Client: My target is a Fis family transcriptional regulator from Burkholderia, or possibly one domain of it: MKRRHPLTKAHLLPLPAALVRQQQLRHHVALSMLLDQRAGPTQLAILLNVVEITYLLTSSAEVETVSLARFRQAEMALEACFGQLGEGSVTREFAQREAIEQILAVHDEQLLSVPSHRYLEAQERAKQLADARRSVIPDRS

The starting design is a 70-residue minibinder: SPFDRLFDFLEDFAETAPDGARKRIRRMLREIRREAPHDPRRAFELLEEFLDPILEIYEEGEEEEERRRQ

Structure prediction before any mutation:
């Protein structure tokens, strides 16, 4: 859903449950592939996007559930995997398993509870910074 | 196994599926589960092959239920 309309009552509600479950499935399949050293560019892109969206939604919340350092560690580790793609997938054990697992768990809850307009805004923000080749996570160039 | 946590999630996902889609999704997951202890590479190949079909079956079931409620 693109942000092309004024905010509506539906935009104040979380995403539809079926959509949330579909997104969670894609995220967890990608993570399992990464942890079994089978992730390719598609899975890495999915996971990097999740890390960045989770950061944006966490940074706007009243309670910090994942430290800035963990977001940076996960992002850096995923970016390093792009440089390691051999025969179409990563071949080394992922170095930041605990960080990425924590981030996906937090994101699962965000998908269930965050108003849909905030989720869509975070997606648009991450896309804008990616197009400018910048990270959403501070203290990185 | 490398699939333990993933299969817990996949079973929860299947449980939430519409009635018309649940059995089809569970059948596909069962094929993956059967391979996981013996051939994890094959299990991931099946998962990659089945992911989009599973999501399509789920979405079709949701659309059908929505039509019945309206």
């Amino acid at each position: 859903m693109k942000r092309r309309h004024p905010l509506t009552k539906a935009h104040l509600l979380p995403l539809p449950a079926a959509l949330v479950r579909q997104q969670q499935l894609r995220h967890h399949v990608a993570l399992s592939m990464l942890l079994d050293q089978r992730a390719g560019p598609t899975q890495l892109a999915i996971l990097l996007n999740v890390v960045e969206i989770t950061y944006l939604l966490t940074s706007s919340a009243e309670v910090e559930t994942v430290s800035l350092a963990r977001f940076r560690q996960a992002e850096m580790a995923l970016e390093a995997c792009f440089g390691q793609l051999g025969e179409g997938s990563v071949t080394r054990e992922f170095a930041q398993r605990e960080a990425i697992e924590q981030i996906l768990a937090v994101h699962d809850e965000q998908l269930l509870s965050v108003p849909s307009h905030r989720y869509l805004e975070a997606q648009e923000r991450a896309k804008q910074l990616a197009d400018a080749r910048r990270s959403v996570i501070p203290d990185r160039s | 196994s490398p699939f333990d946590r993933l299969f817990d999630f996949l079973e929860d996902f299947a449980e939430t599926a519409p009635d018309g889609a649940r059995k089809r999704i569970r059948r596909m997951l069962r094929e993956i589960r059967r391979e996981a202890p013996h051939d994890p590479r094959r299990a991931f190949e099946l998962l990659e092959e089945f992911l989009d079909p599973i999501l399509e079956i789920y979405e079709e079931g949701e659309e059908e239920e929505e039509r019945r409620r309206q």

Where does it sit?

Consultant: Mostly along a helical stretch of the target, from Ala17 to Asp36, with loop residue Arg38 and helical Gln43 and Glu101 nearby. The binder's first and third helices lie against it, with salt bridges from binder Arg5 to target Glu101 and binder Asp52 to target Arg26. All the structures here are computed, and so is every verdict on binding; nothing is measured.

Client: Take the starting binder as the working design. Does I54F with Y58I compromise binding?

Consultant: Yes, it is predicted to. In the binder's third helix, Ile54 only grazes target Leu25, while Tyr58 rests on target Ala18. The candidate has no reliable placement, so I can't say whether the added ring or the removed one is responsible. Neither substitution is kept.

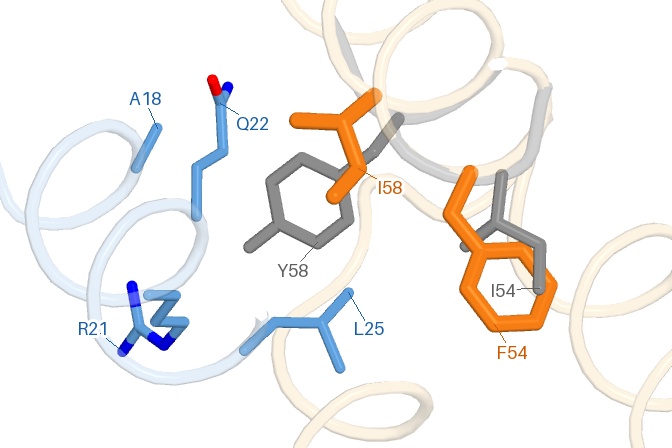
I54F and Y58I laid onto the earlier design's pose, with old side chains gray, new ones orange, and target Ala18, Arg21, Gln22 and Leu25 blue. Only one of the repeated predictions is pictured each time, with dashes for its possible hydrogen bonds; the description keeps to bonds found in a majority of the models.

Client: Would you label L51M a gain, a loss or neutral?

Consultant: A predicted gain. Leu51, in the third helix, lies against target Leu25 and Val29; methionine meets Leu25 and Arg26. Its flexible, unbranched chain may fit this surface better while staying hydrophobic. Binder Arg5 also gains hydrogen bonds to target His28 and contact with Leu31, so the benefit may not be purely local. L51M enters the working design.

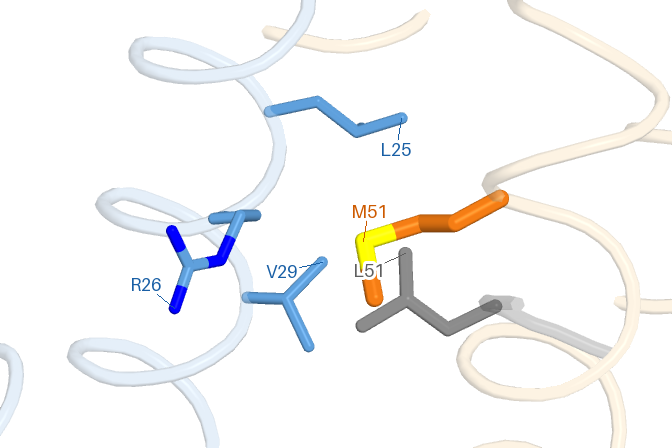
L51M beside target Leu25, Arg26 and Val29.

Client: How would you characterise the impact of E59Y on the bound state?

Consultant: The prediction is that it is destabilised. Binder Glu59 sits against target Ala18, at one end of the site. A bulky ring may be hard to accommodate there, but the tyrosine candidate's position is too uncertain to show a clash. Glu59 stays.

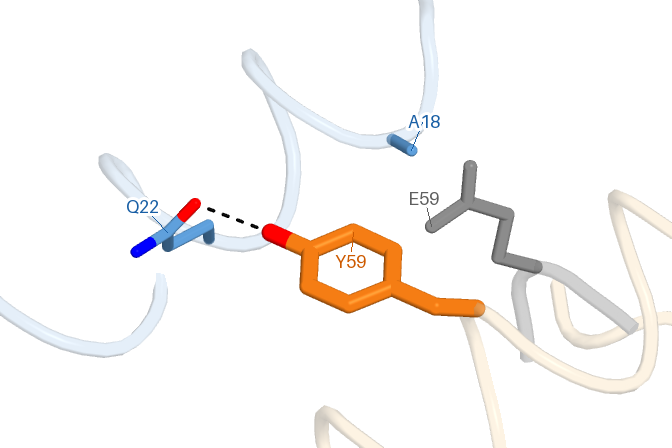
E59Y near target Ala18 and Gln22.

Client: Is binding preserved with F9W, L10V and Y58Q together?

Consultant: No, predicted binding is greatly reduced. Phe9, in the binder's first helix, nestles against target Gln24, Leu25 and His28. Binder Leu10 skims Leu25, and Tyr58 now lies against target Arg21. Tryptophan adds bulk, while valine and glutamine remove hydrophobic surface. No dependable complex emerges to separate these effects, and all are dropped.

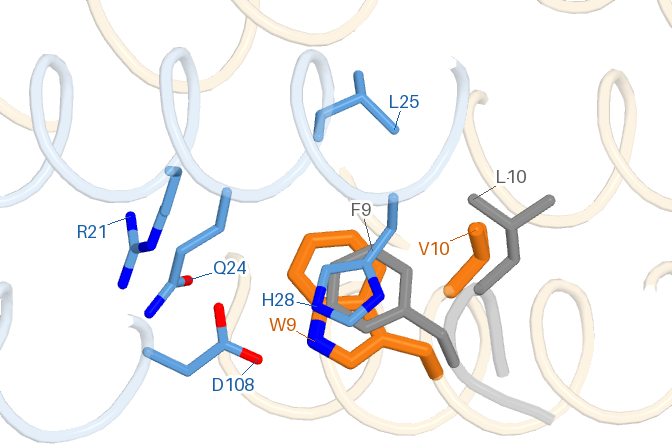
F9W and L10V with target Arg21, Gln24, Leu25, His28 and Asp108.

Client: Does F9L on its own compromise binding?

Consultant: Yes, severely, according to the prediction. Leucine is still hydrophobic, yet the binder no longer finds a convincing position. I infer that target Gln24, Leu25 and His28 suit the size and flat face of a phenyl ring, and that greasiness alone is insufficient. Phe9 is retained.

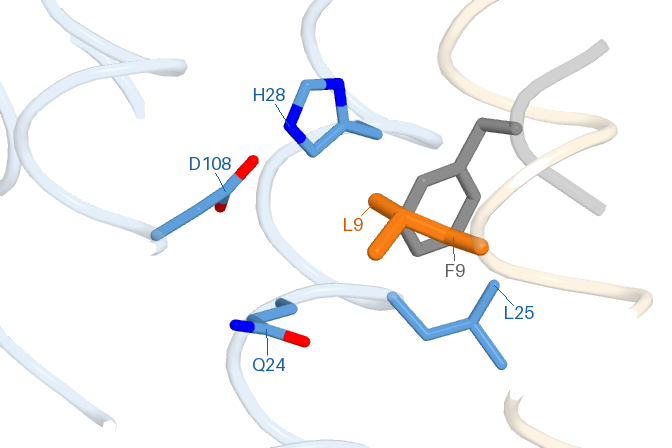
F9L with target Gln24, Leu25, His28 and Asp108.

Client: Is F9H with L55A a gain, a loss or neutral?

Consultant: A large predicted loss. Histidine keeps a ring at binder position 9, but a smaller, more polar one. Alanine removes most of the side chain that binder Leu55 sets against target Gln22 and Leu25. Either could leave Leu25 poorly covered, though the new contacts can't be established. We keep neither.

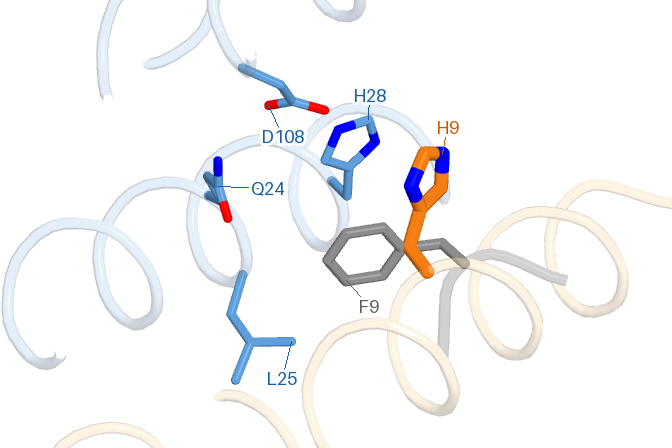
F9H with target Gln24, Leu25, His28 and Asp108.

Client: What do L6F, F9Y and F44T together do to the bound state?

Consultant: They are expected to destabilise it strongly. Binder Leu6 touches target His28, Val29 and Ser32, and Phe44, in the third helix, spans target Ser32, Met33, Asp36 and Arg38. The candidate enlarges the former, shrinks the latter and adds a hydroxyl to the ring at 9. Without a credible pose, no single substitution can be blamed. The working design stands.

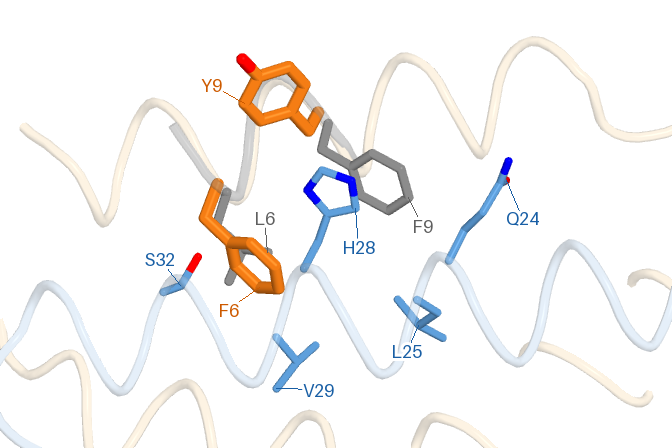
L6F and F9Y laid onto the earlier design's pose, by target Gln24, Leu25, His28, Val29 and Ser32.

Client: Does binding survive R5E with L47R?

Consultant: It is reduced, in the prediction. Binder Arg5 hydrogen-bonds to target His28 and Ser32 and lies against Leu31 and Glu101; glutamate would bring a negative charge toward that acidic residue. Binder Leu47 covers target Val29, an unpromising partner for arginine's charge. Both explanations are plausible, but the candidate's placement is unresolved. It is set aside.

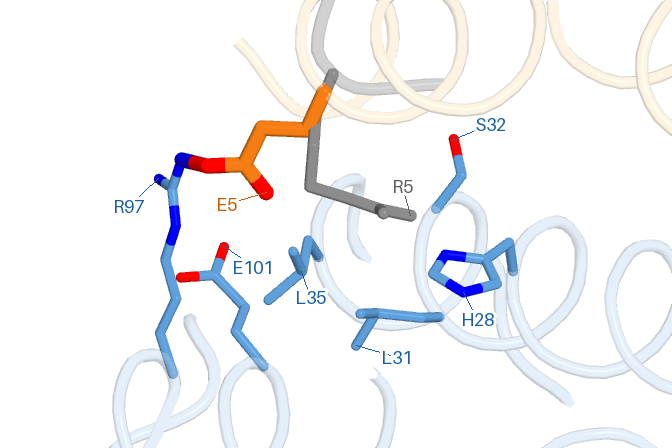
R5E among target His28, Leu31, Ser32, Leu35, Arg97 and Glu101.

Client: Does combining F9L, Y58I and E62A compromise binding?

Consultant: Yes, the computed drop is large, with no trustworthy arrangement of the chains. Besides Phe9's ring, the binder gives up the tyrosine against target Arg21 and a glutamate that just brushes target Ala17. F9L alone already causes a large loss, so we learn only that the other substitutions don't rescue it. None is adopted.

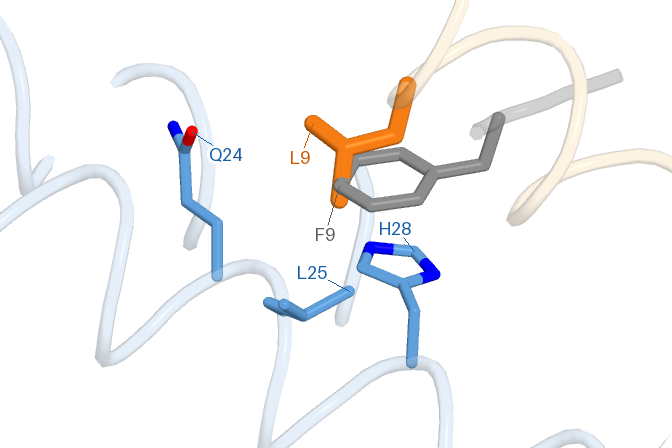
F9L against target Gln24, Leu25 and His28.

Client: How would you label P40R, R41E and L47M together?

Consultant: As a large predicted gain. All lie in the binder's third helix. Pro40 hardly reaches target Asp36 and Arg38, whereas arginine forms a salt bridge with Asp36, despite approaching the like-charged Arg38. Binder Arg41 also sits near target Arg38; glutamate removes that repulsion, though it makes only slight contact. Met47 covers target Val29 as leucine did. Elsewhere, binder Pro2 gains contact with target Ser32, and Tyr58 with Ala18. Better charge matching is a likely reason, but the credit belongs to the set, which is carried forward whole.

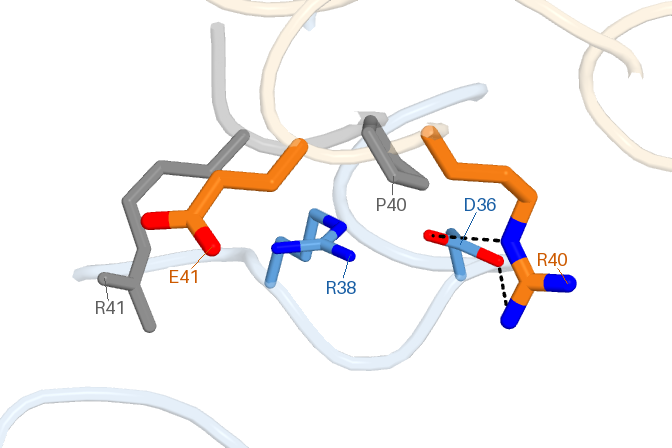
P40R and R41E beside target Asp36 and Arg38.

Client: How does Y58Q alone affect the bound state?

Consultant: It is greatly destabilised in the model. Binder Tyr58 lies across target Ala18 and Arg21, while glutamine keeps only Arg21. Binder Asp12 also loses its salt bridge to Arg21, although the backbone of binder Phe13 gains a hydrogen bond to it. The broad ring probably both covers Ala18 and helps position that arginine. Tyr58 remains.

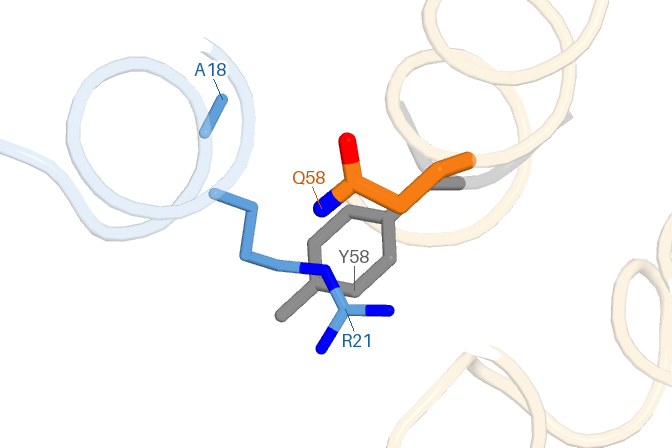
Y58Q with target Ala18 and Arg21.

Client: Is binding preserved with R5Q and F9T?

Consultant: No, it is predicted to fall sharply. Glutamine lacks the charge for binder Arg5's salt bridge with target Glu101, and threonine is much smaller than the ring that meets target Gln24, Leu25 and His28. The candidate has no well-defined position, and I can't apportion the loss. Both are discarded.

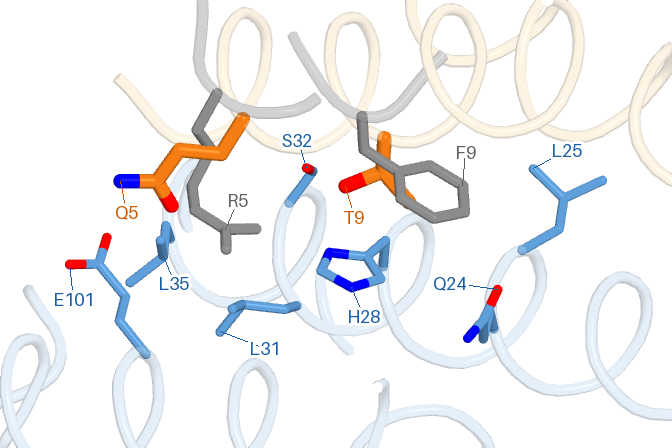
R5Q and F9T laid onto the earlier design's pose, with target Gln24, Leu25, His28, Leu31, Ser32, Leu35 and Glu101.

Client: Do F9N, E41S and F44M together compromise binding?

Consultant: Yes, heavily, as modelled. Asparagine puts a small polar group at binder position 9, serine removes the negative charge near target Arg38, and methionine replaces the ring over target Ser32 and Met33. The new interface is uncertain. The result fits the other Phe9 replacements, so it says little about positions 41 and 44. Nothing carries over.

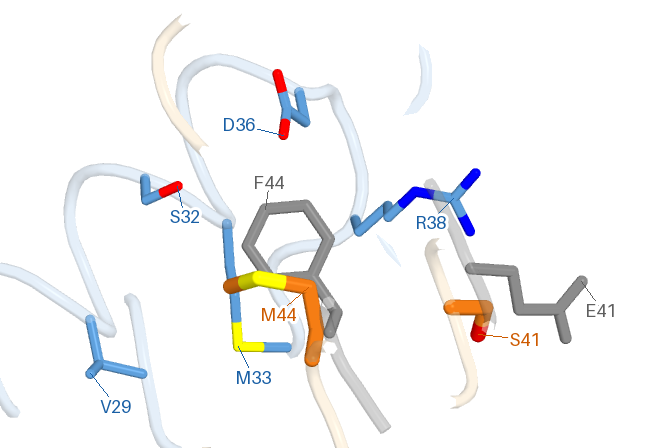
E41S and F44M near target Val29, Ser32, Met33, Asp36 and Arg38.

Client: Gain, loss or neutral for L6I with F44H?

Consultant: A computed gain. Binder His44 keeps phenylalanine's contacts with target Ser32, Met33, Asp36 and Arg38, and adds hydrogen bonds to Ser32, including its backbone. A polar ring plausibly suits this largely polar patch. Binder Ile6 keeps target His28 and Ser32 but releases Val29. Meanwhile, binder Glu48 gains a hydrogen bond to target Gln43, and binder Pro2 loses touch with Ser32, Leu35 and Asp36. Neither substitution is isolated, and both join the working design.

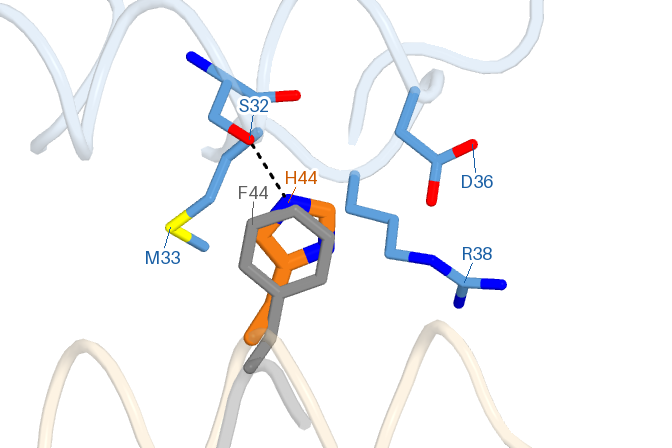
F44H with target Ser32, Met33, Asp36 and Arg38.

Client: What is the impact of F3Y on the bound state?

Consultant: Strong predicted destabilisation. Phe3, early in the binder's first helix, has only glancing contact with target Ser32 and Asp36, and tyrosine merely adds a hydroxyl. Yet no reliable pose results. The contacts don't explain so large an effect. We stay with Phe3.

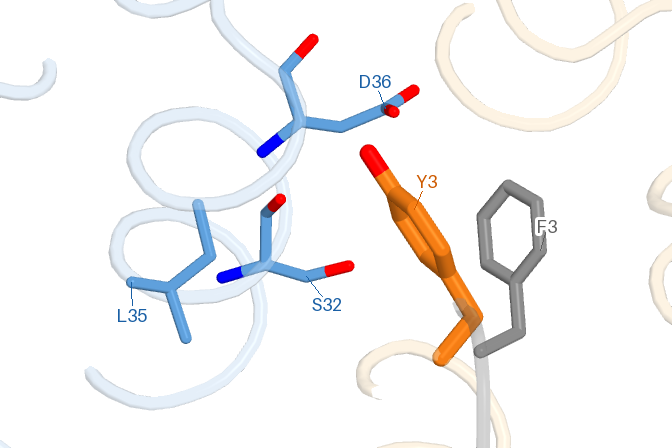
F3Y laid onto the earlier design's pose, near target Ser32, Leu35 and Asp36.

Client: Is binding preserved with H38R and Y58I?

Consultant: No, it is expected to be much weaker. Binder position 38, in the second helix, makes no lasting target contact as either residue. Ile58 keeps target Ala18 and Arg21 and adds Gln22. Farther off, binder Arg5 leaves target Leu31 and Glu101 and loses a hydrogen bond to His28, pairing with target Asp108 instead. Binder Pro2 gains contact with target Ser32, and Phe9 with Arg21. The binder may be seated less well, but I can't assign that to either substitution. Both are left out.

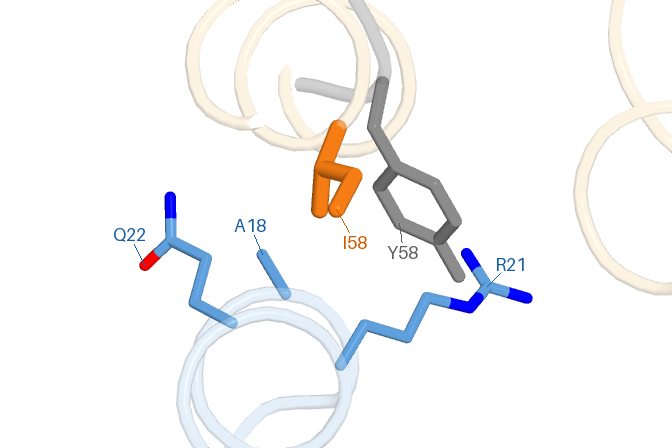
Y58I with target Ala18, Arg21 and Gln22.

Client: Which design is best overall?

Consultant: The one carrying L6I, P40R, R41E, F44H, L47M and L51M. It is predicted to bind far better than the start, with a confidently modelled interface. Its sequence is: SPFDRIFDFLEDFAETAPDGARKRIRRMLREIRREAPHDRERAHELMEEFMDPILEIYEEGEEEEERRRQ

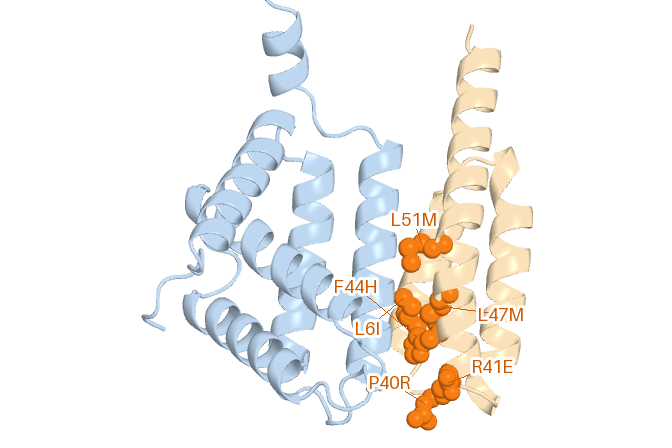
The final complex, with the target pale blue, the binder pale orange and side chains that differ from the start as orange spheres.

Client: So what does this target want from a binder?

Consultant: The predictions favor a hydrophobic centre with matched polar edges. On the binder, that means phenylalanine at 9 against target Gln24, Leu25 and His28, and tyrosine at 58 over target Ala18 and Arg21. Binder Phe13, Met51 and Leu55 also cover target Leu25, while Met47 and Met51 cover Val29.

Around that centre, they favor binder Arg5 by target His28 and Glu101, with binder Asp12 and Thr16 engaging target Arg21. At the other end, they favor binder Arg40 for target Asp36, Glu41 near target Arg38, and a hydrogen-bonding ring, His44, on target Ser32, with Ile6 alongside. Those last choices, like Met47, are supported only in combination.

The predictions argue against replacing Phe9 or Tyr58: every candidate that does so fares worse, though only F9L and Y58Q are isolated. They also disfavor tyrosine at binder positions 3 and 59 and, less conclusively, removing the positive charge at 5.